User: What surface does this 77-residue minibinder cover on its target, the probable chemoreceptor glutamine deamidase CheD from Candidatus Edwardsbacteria?

Target: MSDQLIVKIADYKTARSPAIITTHGLGSCLAIIIYDPQMKTGGLAHVMLPEPDLARNQSNPAKFVTTALKELIQSLEGMGCSRIRMVSKLVGGANMFSKLLNSGKTSYSNIGQRNTLQAKQELNNYGIPVVAEDTGADYGRSVEFLTSSGTVVVHSFKAGMKEL

Starting binder: MSEKSVVKVKMEPKSKENQKKLLEAVKEVFDGGDVEVIGYREDDFVHLDVAIVDKDGKVYDSHNIVPLEDIKDYIID

Predicted complex (target, then binder):
């Protein structure tokens, strides 16, 4: 029997195989998935903003790409995962209101893109490769991450289903 | 079966004209289902929770963060 885990916005969870870790509501938010294929163990963080300086309330580390990644990696290492085996997949980081807001004139306004770029920078600094992504565009997504295989299933209203 | 797109926007726009502009723009962005948008301000951002319900009742939600400066003409401070 596979454990079923749901990650809410600004939260993260880890699990050994077999588990399914699900998150919904990915607009500009980003799902950061890390998996150790030897340990068959991984986690998913649902982050909102690139880094803590953008918010007055910084008390929840899972809200931000930088602090959520630190905690997720440390948690997985505490479960016996090795950073050198870890791989990552990224889902989300959309810009759903670009047509309305003229925000396409500057990249600063695209919070989804900023989340994705921050996550790639942080993962590169940790030496963890991003091996797949379904990011950007203008539609919302939800994710199922299967710890048994590392497979990530992405669902969206506009683009249907995709397997990473 | 009644299958129409419905847009519900719960924001505090600066004026009734700005509310109408925001509602029309949201309808243009979201198509093919019943749509609800709930917005609130936090820090220098506006958070927009969008829920789309398709004809089979399946819910597709998203949380969207937009800089306040990009949307301020549609909302109150």

Expert: It covers a surface made largely of loops. Its fourth strand forms backbone hydrogen bonds with target G25, G27 and S28. Around that strand, it rests against a hydrophobic patch of target M96, F97, L100 and L101, another around L49 and I111, and the ring of F157. All structures and binding effects here are computed, not measured in experiments.

User: The first step is Y74F. What happens at that position?

Expert: Binder Y74, in the second helix, lies against target L100. Predicted affinity is about the same after the swap, so it is not kept. Phenylalanine holds that contact, suggesting the hydroxyl adds little.

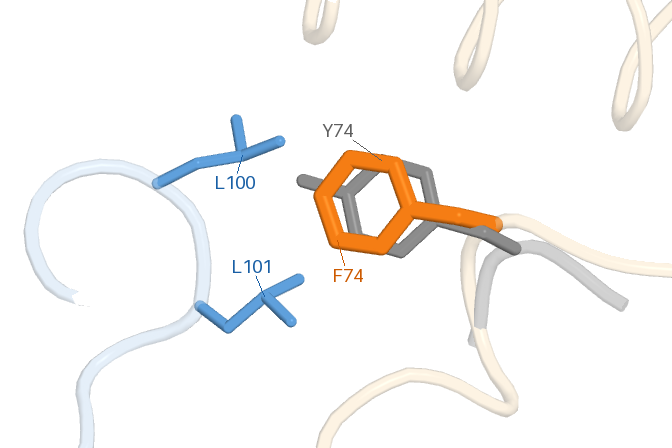
Y74F beside target L100 and L101, with the old side chain gray, the new one orange and target residues blue. Throughout, dashed lines are the polar contacts of just the one model drawn; the text follows the consensus of the predictions, so the two can differ.

User: What about D61H?

Expert: Binder D61, on the fourth strand, hydrogen-bonds to the backbone of target G25. The variant comes out level in the prediction and is set aside. Histidine only grazes target G25 and L26, while binder D70 gains a salt bridge to target K105. The lost bond may be minor, or offset by that gain.

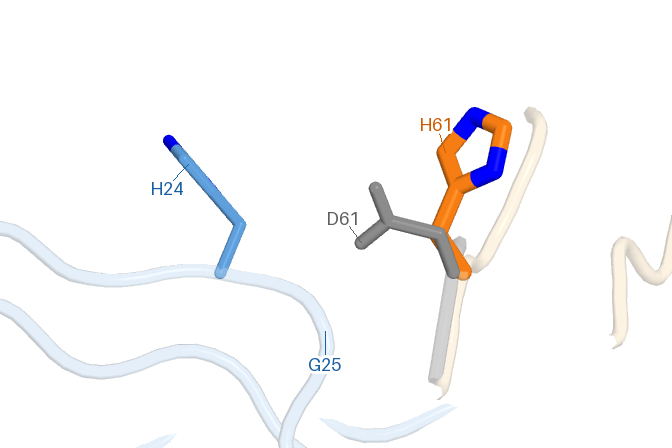
D61H near target H24 and G25.

User: How does L22F/S62R/H63A/D70P fare?

Expert: Binder L22, in the first helix, has no lasting target contact. On the fourth strand, S62 touches target M96, and H63 meets I9 and C29 while pairing with the backbone of G25, G27 and S28. Binder D70, in the second helix, touches target L101 and hydrogen-bonds to S109.

The variant is predicted to bind far more weakly and is dropped. It has no reliable placement on the target. Arginine might crowd the paired strand, or proline distort the helix, but no single swap can be blamed.

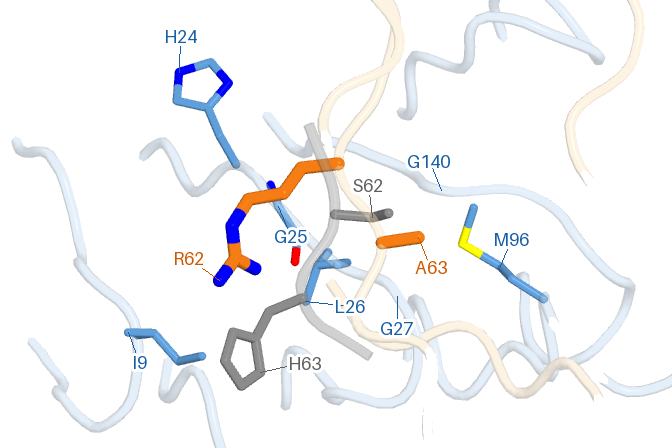
H63A and S62R laid onto the earlier design's pose, near target I9, G25, G27 and M96.

User: And G32S?

Expert: Binder G32 sits in a loop, just brushing target F157. Predicted binding hardly moves, and glycine stays. Serine makes the same marginal contact, probably too slight to matter. Elsewhere, binder Y74 gains target L101 and binder F30 loses target F97.

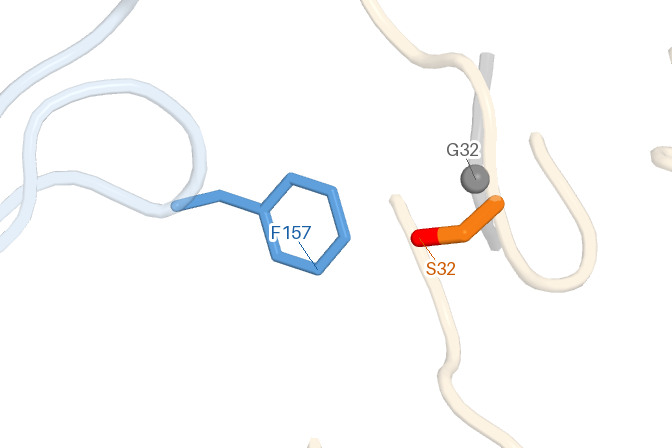
G32S beside target F157.

User: What does A25Y/V29Y/F30I/P67V do?

Expert: In the binder's first helix, A25 touches target L100, V29 grazes M96, and F30 rests on M96 and F97. Binder P67, on the fourth strand, meets target S109. This set comes out far behind in the prediction and is discarded. Its position is too uncertain to assign contacts. Two tyrosines on one helix face may be too bulky together, though the other swaps could also contribute.

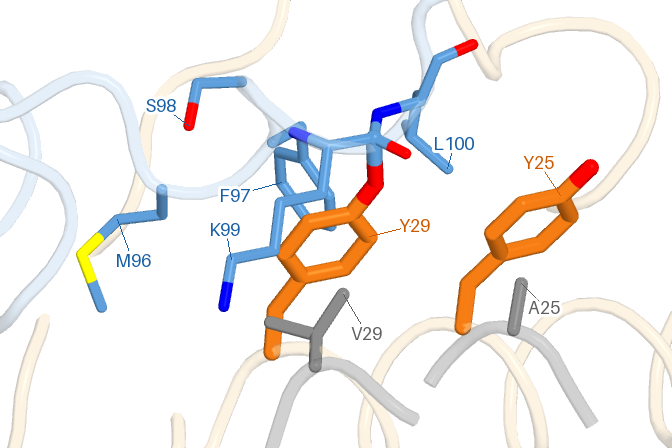
V29Y and A25Y near target M96, F97, K99 and L100.

User: How about E28K/D31K/V50T/D61L?

Expert: Binder E28, in the first helix, skims target K99, and loop residue D31 has no stable partner. Binder V50, on the third strand, touches target F97, and D61 has its bond to G25. Predicted affinity is essentially unchanged, so the working design stands. Binder K28 and T50 make no lasting contact, K31 brushes target F157, and L61 skims G25, L26 and R141. The old contacts at 50 and 61 seem dispensable in this combination.

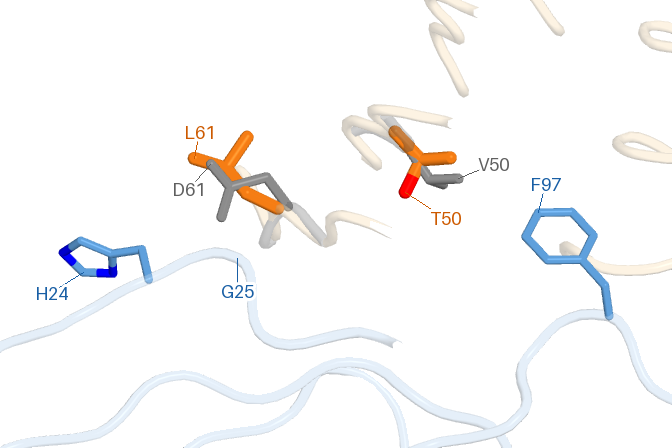
D61L and V50T with target H24, G25 and F97.

User: What happens with Y74V?

Expert: This removes the binder ring lying on target L100. The prediction is a tie, and tyrosine remains. Valine still reaches L100, as binder I71 now does, and binder V26 picks up target F97. A smaller nonpolar group apparently suffices.

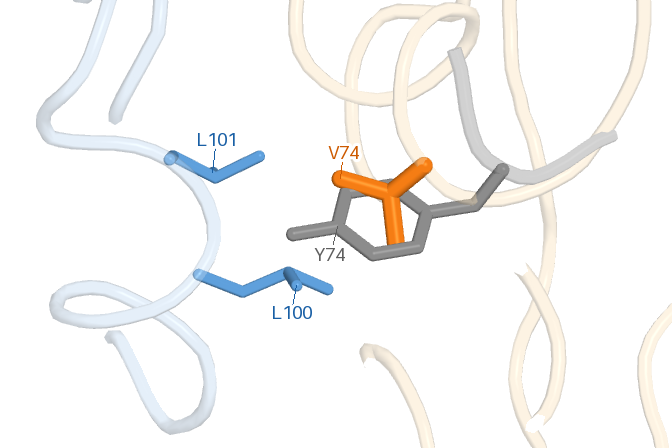
Y74V beside target L100 and L101.

User: And D31H?

Expert: Binder D31 has no regular contact from its loop. The swap is expected to leave affinity about where it was, and is not adopted. Histidine only just reaches target F157, which fits a position on the fringe of the interface.

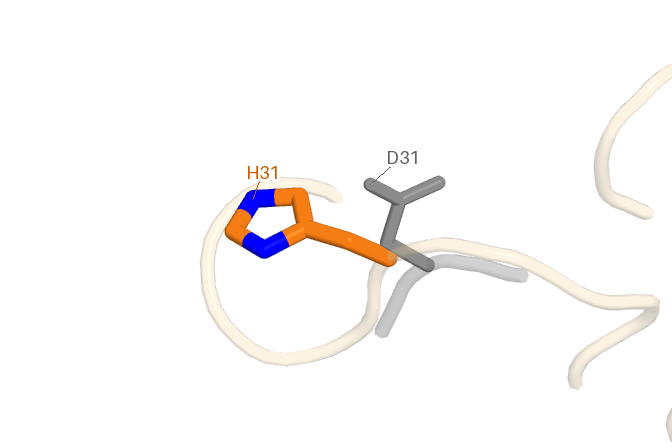
D31H, with no target residue close enough to be drawn.

User: What does N64Y change?

Expert: Binder N64, on the fourth strand, sits against target M96 and F97. The variant is predicted to bind about equally well, so asparagine stays. Tyrosine contacts target G27, S28, A94 and M96, and hydrogen-bonds to the backbone of D138 and G140. Binder V29 and V66 also gain contacts, but F30 and V50 lose target F97, and D61 loses its bond to G25. The gains and losses may cancel.

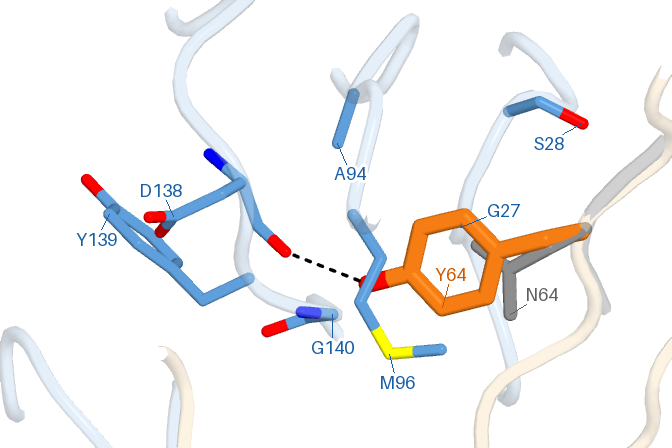
N64Y among target G27, S28, A94, M96, D138 and G140.

User: How does E28D/I52M/D54Y/H63T compare?

Expert: Binder E28 skims target K99, I52 and D54 on the third strand touch F157, and H63 pairs with the target loop beside I9 and C29. Predicted affinity is lower, and the set is rejected. Binder T63 preserves the histidine's contacts and Y54 still meets target F157, but D28 and M52 have no stable partners. Binder F30 also loses target F97, and I65 loses L49. Thinner hydrophobic packing is a plausible cause, though no swap is isolated.

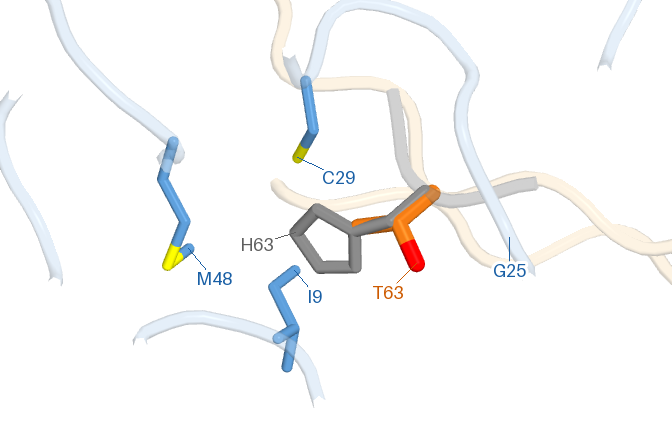
H63T with target I9, G25, C29 and M48.

User: What about V29F/G32P/D43Y/F45W?

Expert: Binder V29 and G32 lightly touch target M96 and F157, respectively. Binder D43, in a loop, touches target A55 and holds R56 through a salt bridge and a hydrogen bond to its backbone. Binder F45, on the third strand, lies on target L49, L54 and I111.

The combination is predicted to bind worse and is left behind. Binder F29 reaches target K99 and L100, P32 stays marginal, and W45 keeps the old contacts while bonding to the backbone of L54. Binder Y43 merely leans on target R56, so losing the charge pair may outweigh those additions, although the four swaps cannot be separated.

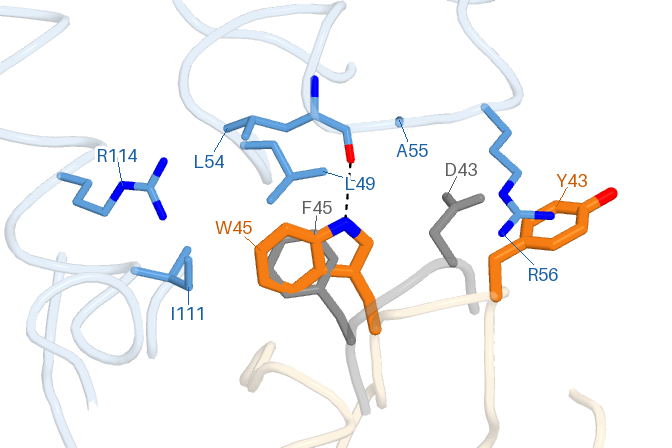
F45W and D43Y near target L49, L54, R56 and I111.

User: What happens with A25W?

Expert: Binder A25 offers only a methyl group to target L100. With tryptophan, the binder is predicted to bind more tightly, and this becomes the working design. W25 spreads across target M96, F97, K99 and L100 and hydrogen-bonds to the backbone of M96. Binder M11, V50 and Y74 gain contacts on this patch, while F30 loses target F97, and V66 and D70 lose L101.

The indole probably suits the site because it combines a broad nonpolar face with a hydrogen-bond donor. The earlier tyrosine here came with three other swaps, so it did not show that a large ring is unwelcome.

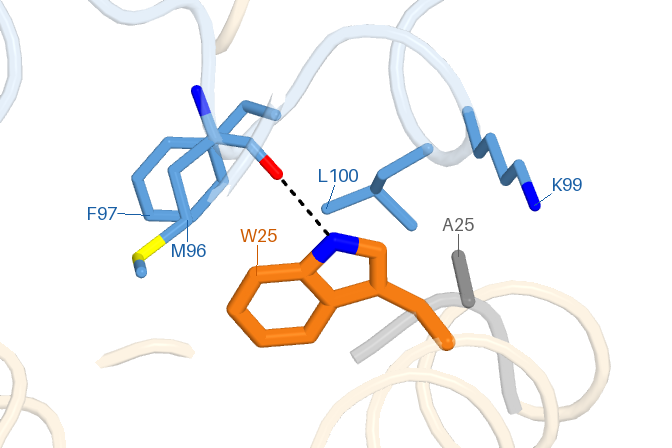
A25W with target M96, F97, K99 and L100, the old binder laid onto the new pose.

User: From there, what does E28D/F45V/N64L/D70N do?

Expert: Binder E28 now forms a salt bridge with target K99. Binder F45 touches target L54 and I111, N64 meets M96 and F97, and D70 hydrogen-bonds to S109. These swaps are expected to reduce affinity sharply and are not carried forward. No dependable bound arrangement emerges, so contacts cannot explain the result. Disturbing several parts of the interface at once may be too costly.

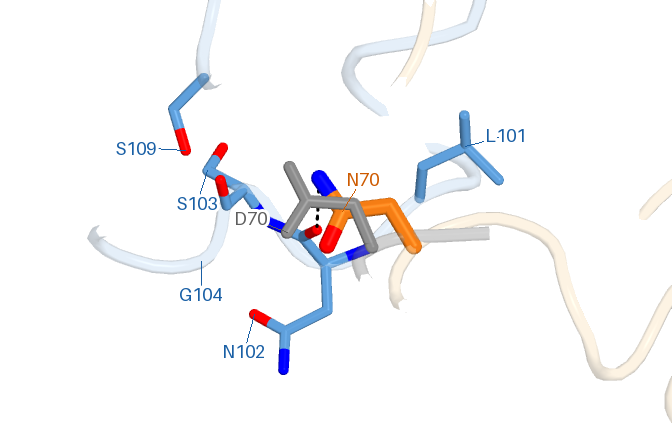
D70N near target L101, N102 and S109.

User: And S5G/G33K/F45L/Y74F?

Expert: Binder loop residues S5 and G33 have no persistent target contact. Binder F45 rests on target L54 and I111, and Y74 on L100 and L101. The variant comes out ahead in the prediction, so all four swaps join W25 in the working design.

Binder L45 shifts to target L49, F74 keeps the tyrosine's partners, K33 grazes F157, and G5 remains unengaged. Binder V29 gains a backbone hydrogen bond to target K158, while D43 loses A55 and P67 loses Y108. Leucine or the altered loops may let the binder settle more comfortably, but the contacts single out no cause, and Y74F alone was neutral earlier.

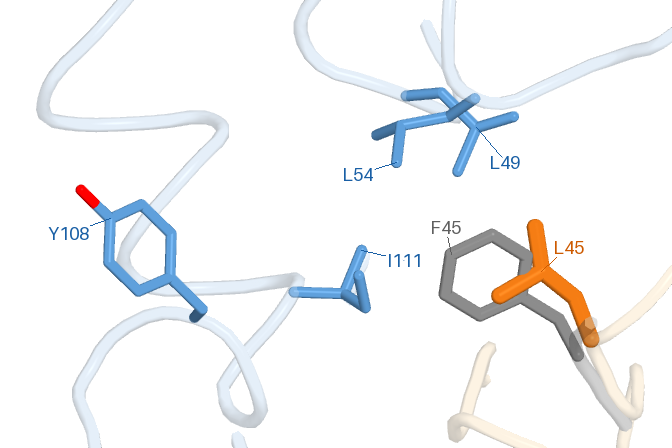
F45L among target L49, L54, Y108 and I111.

User: What about D61P?

Expert: In this working design, binder D61 only brushes target G25 and L26. Predicted affinity holds steady, and the swap is not taken up. Proline makes the same faint contacts. As with histidine and leucine, the side chain here seems to matter little.

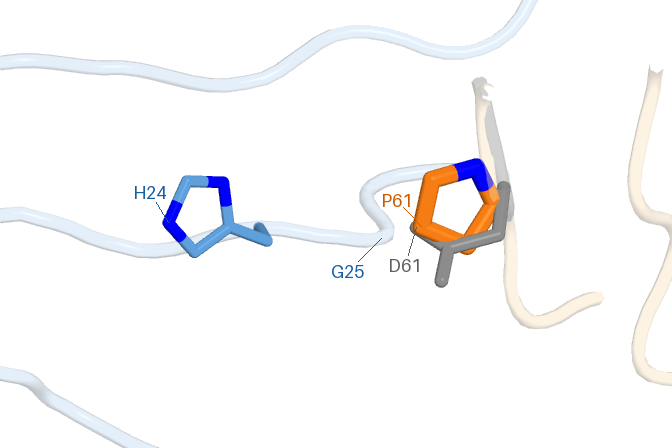
D61P near target H24 and G25.

User: How does E28A/K33S/N64L/F74Y fare?

Expert: Binder E28 pairs with the charge of target K99, K33 grazes F157, N64 lies against M96 and F97, and F74 covers L100 and L101. Predicted affinity is much lower, so the working design is retained. The variant cannot be placed with any certainty.

Both sets containing N64L fall far behind, which makes leucine suspect even though tyrosine was tolerated. However, both also alter E28 after its salt bridge appears, so the cause remains open.

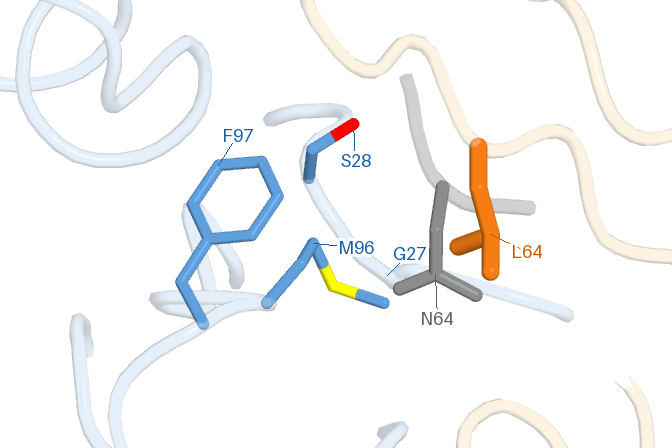
N64L with target G27, S28, M96 and F97.

User: Which design is best overall?

Expert: The one carrying S5G/A25W/G33K/F45L/Y74F, which is predicted to bind far better than the start and has a confidently modelled interface.

Final binder: MSEKGVVKVKMEPKSKENQKKLLEWVKEVFDGKDVEVIGYREDDLVHLDVAIVDKDGKVYDSHNIVPLEDIKDFIID

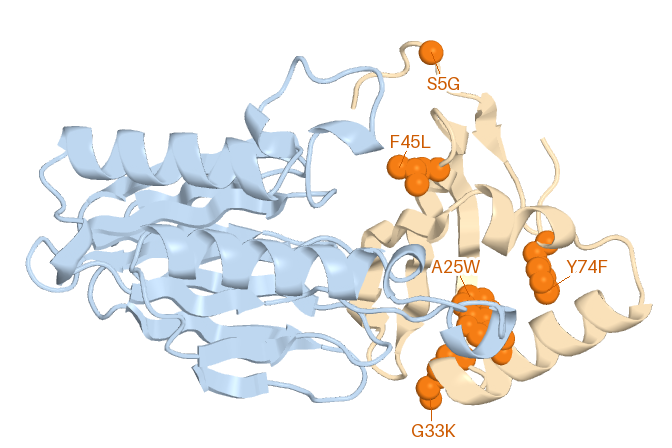
The final complex, with the target pale blue, the binder pale orange and side chains that differ from the start as orange spheres.

User: So what does this target want from a binder?

Expert: The predictions favor a strand whose positions 63 and 65 bond through the backbone to target G25, G27 and S28, together with broad nonpolar cover of target M96, F97, L100 and L101. Tryptophan at binder 25 is the only gain traced to a single swap. Binder L48, V50, V66 and I71 share that patch, as does position 74, which accepts tyrosine, phenylalanine or valine.

The favored design also sets binder L45 and I65 against target L49, and I52 and Y60 against F157. It keeps acidic side chains at binder 28 and 43, facing target K99 and R56. Swaps at binder 31, 32 and 61 offer little alone.

The cautions come only from combined swaps, but the predictions lean against leucine at 64, replacing D43, adding two bulky rings at 25 and 29 together, and remodelling the paired strand at 62 and 63.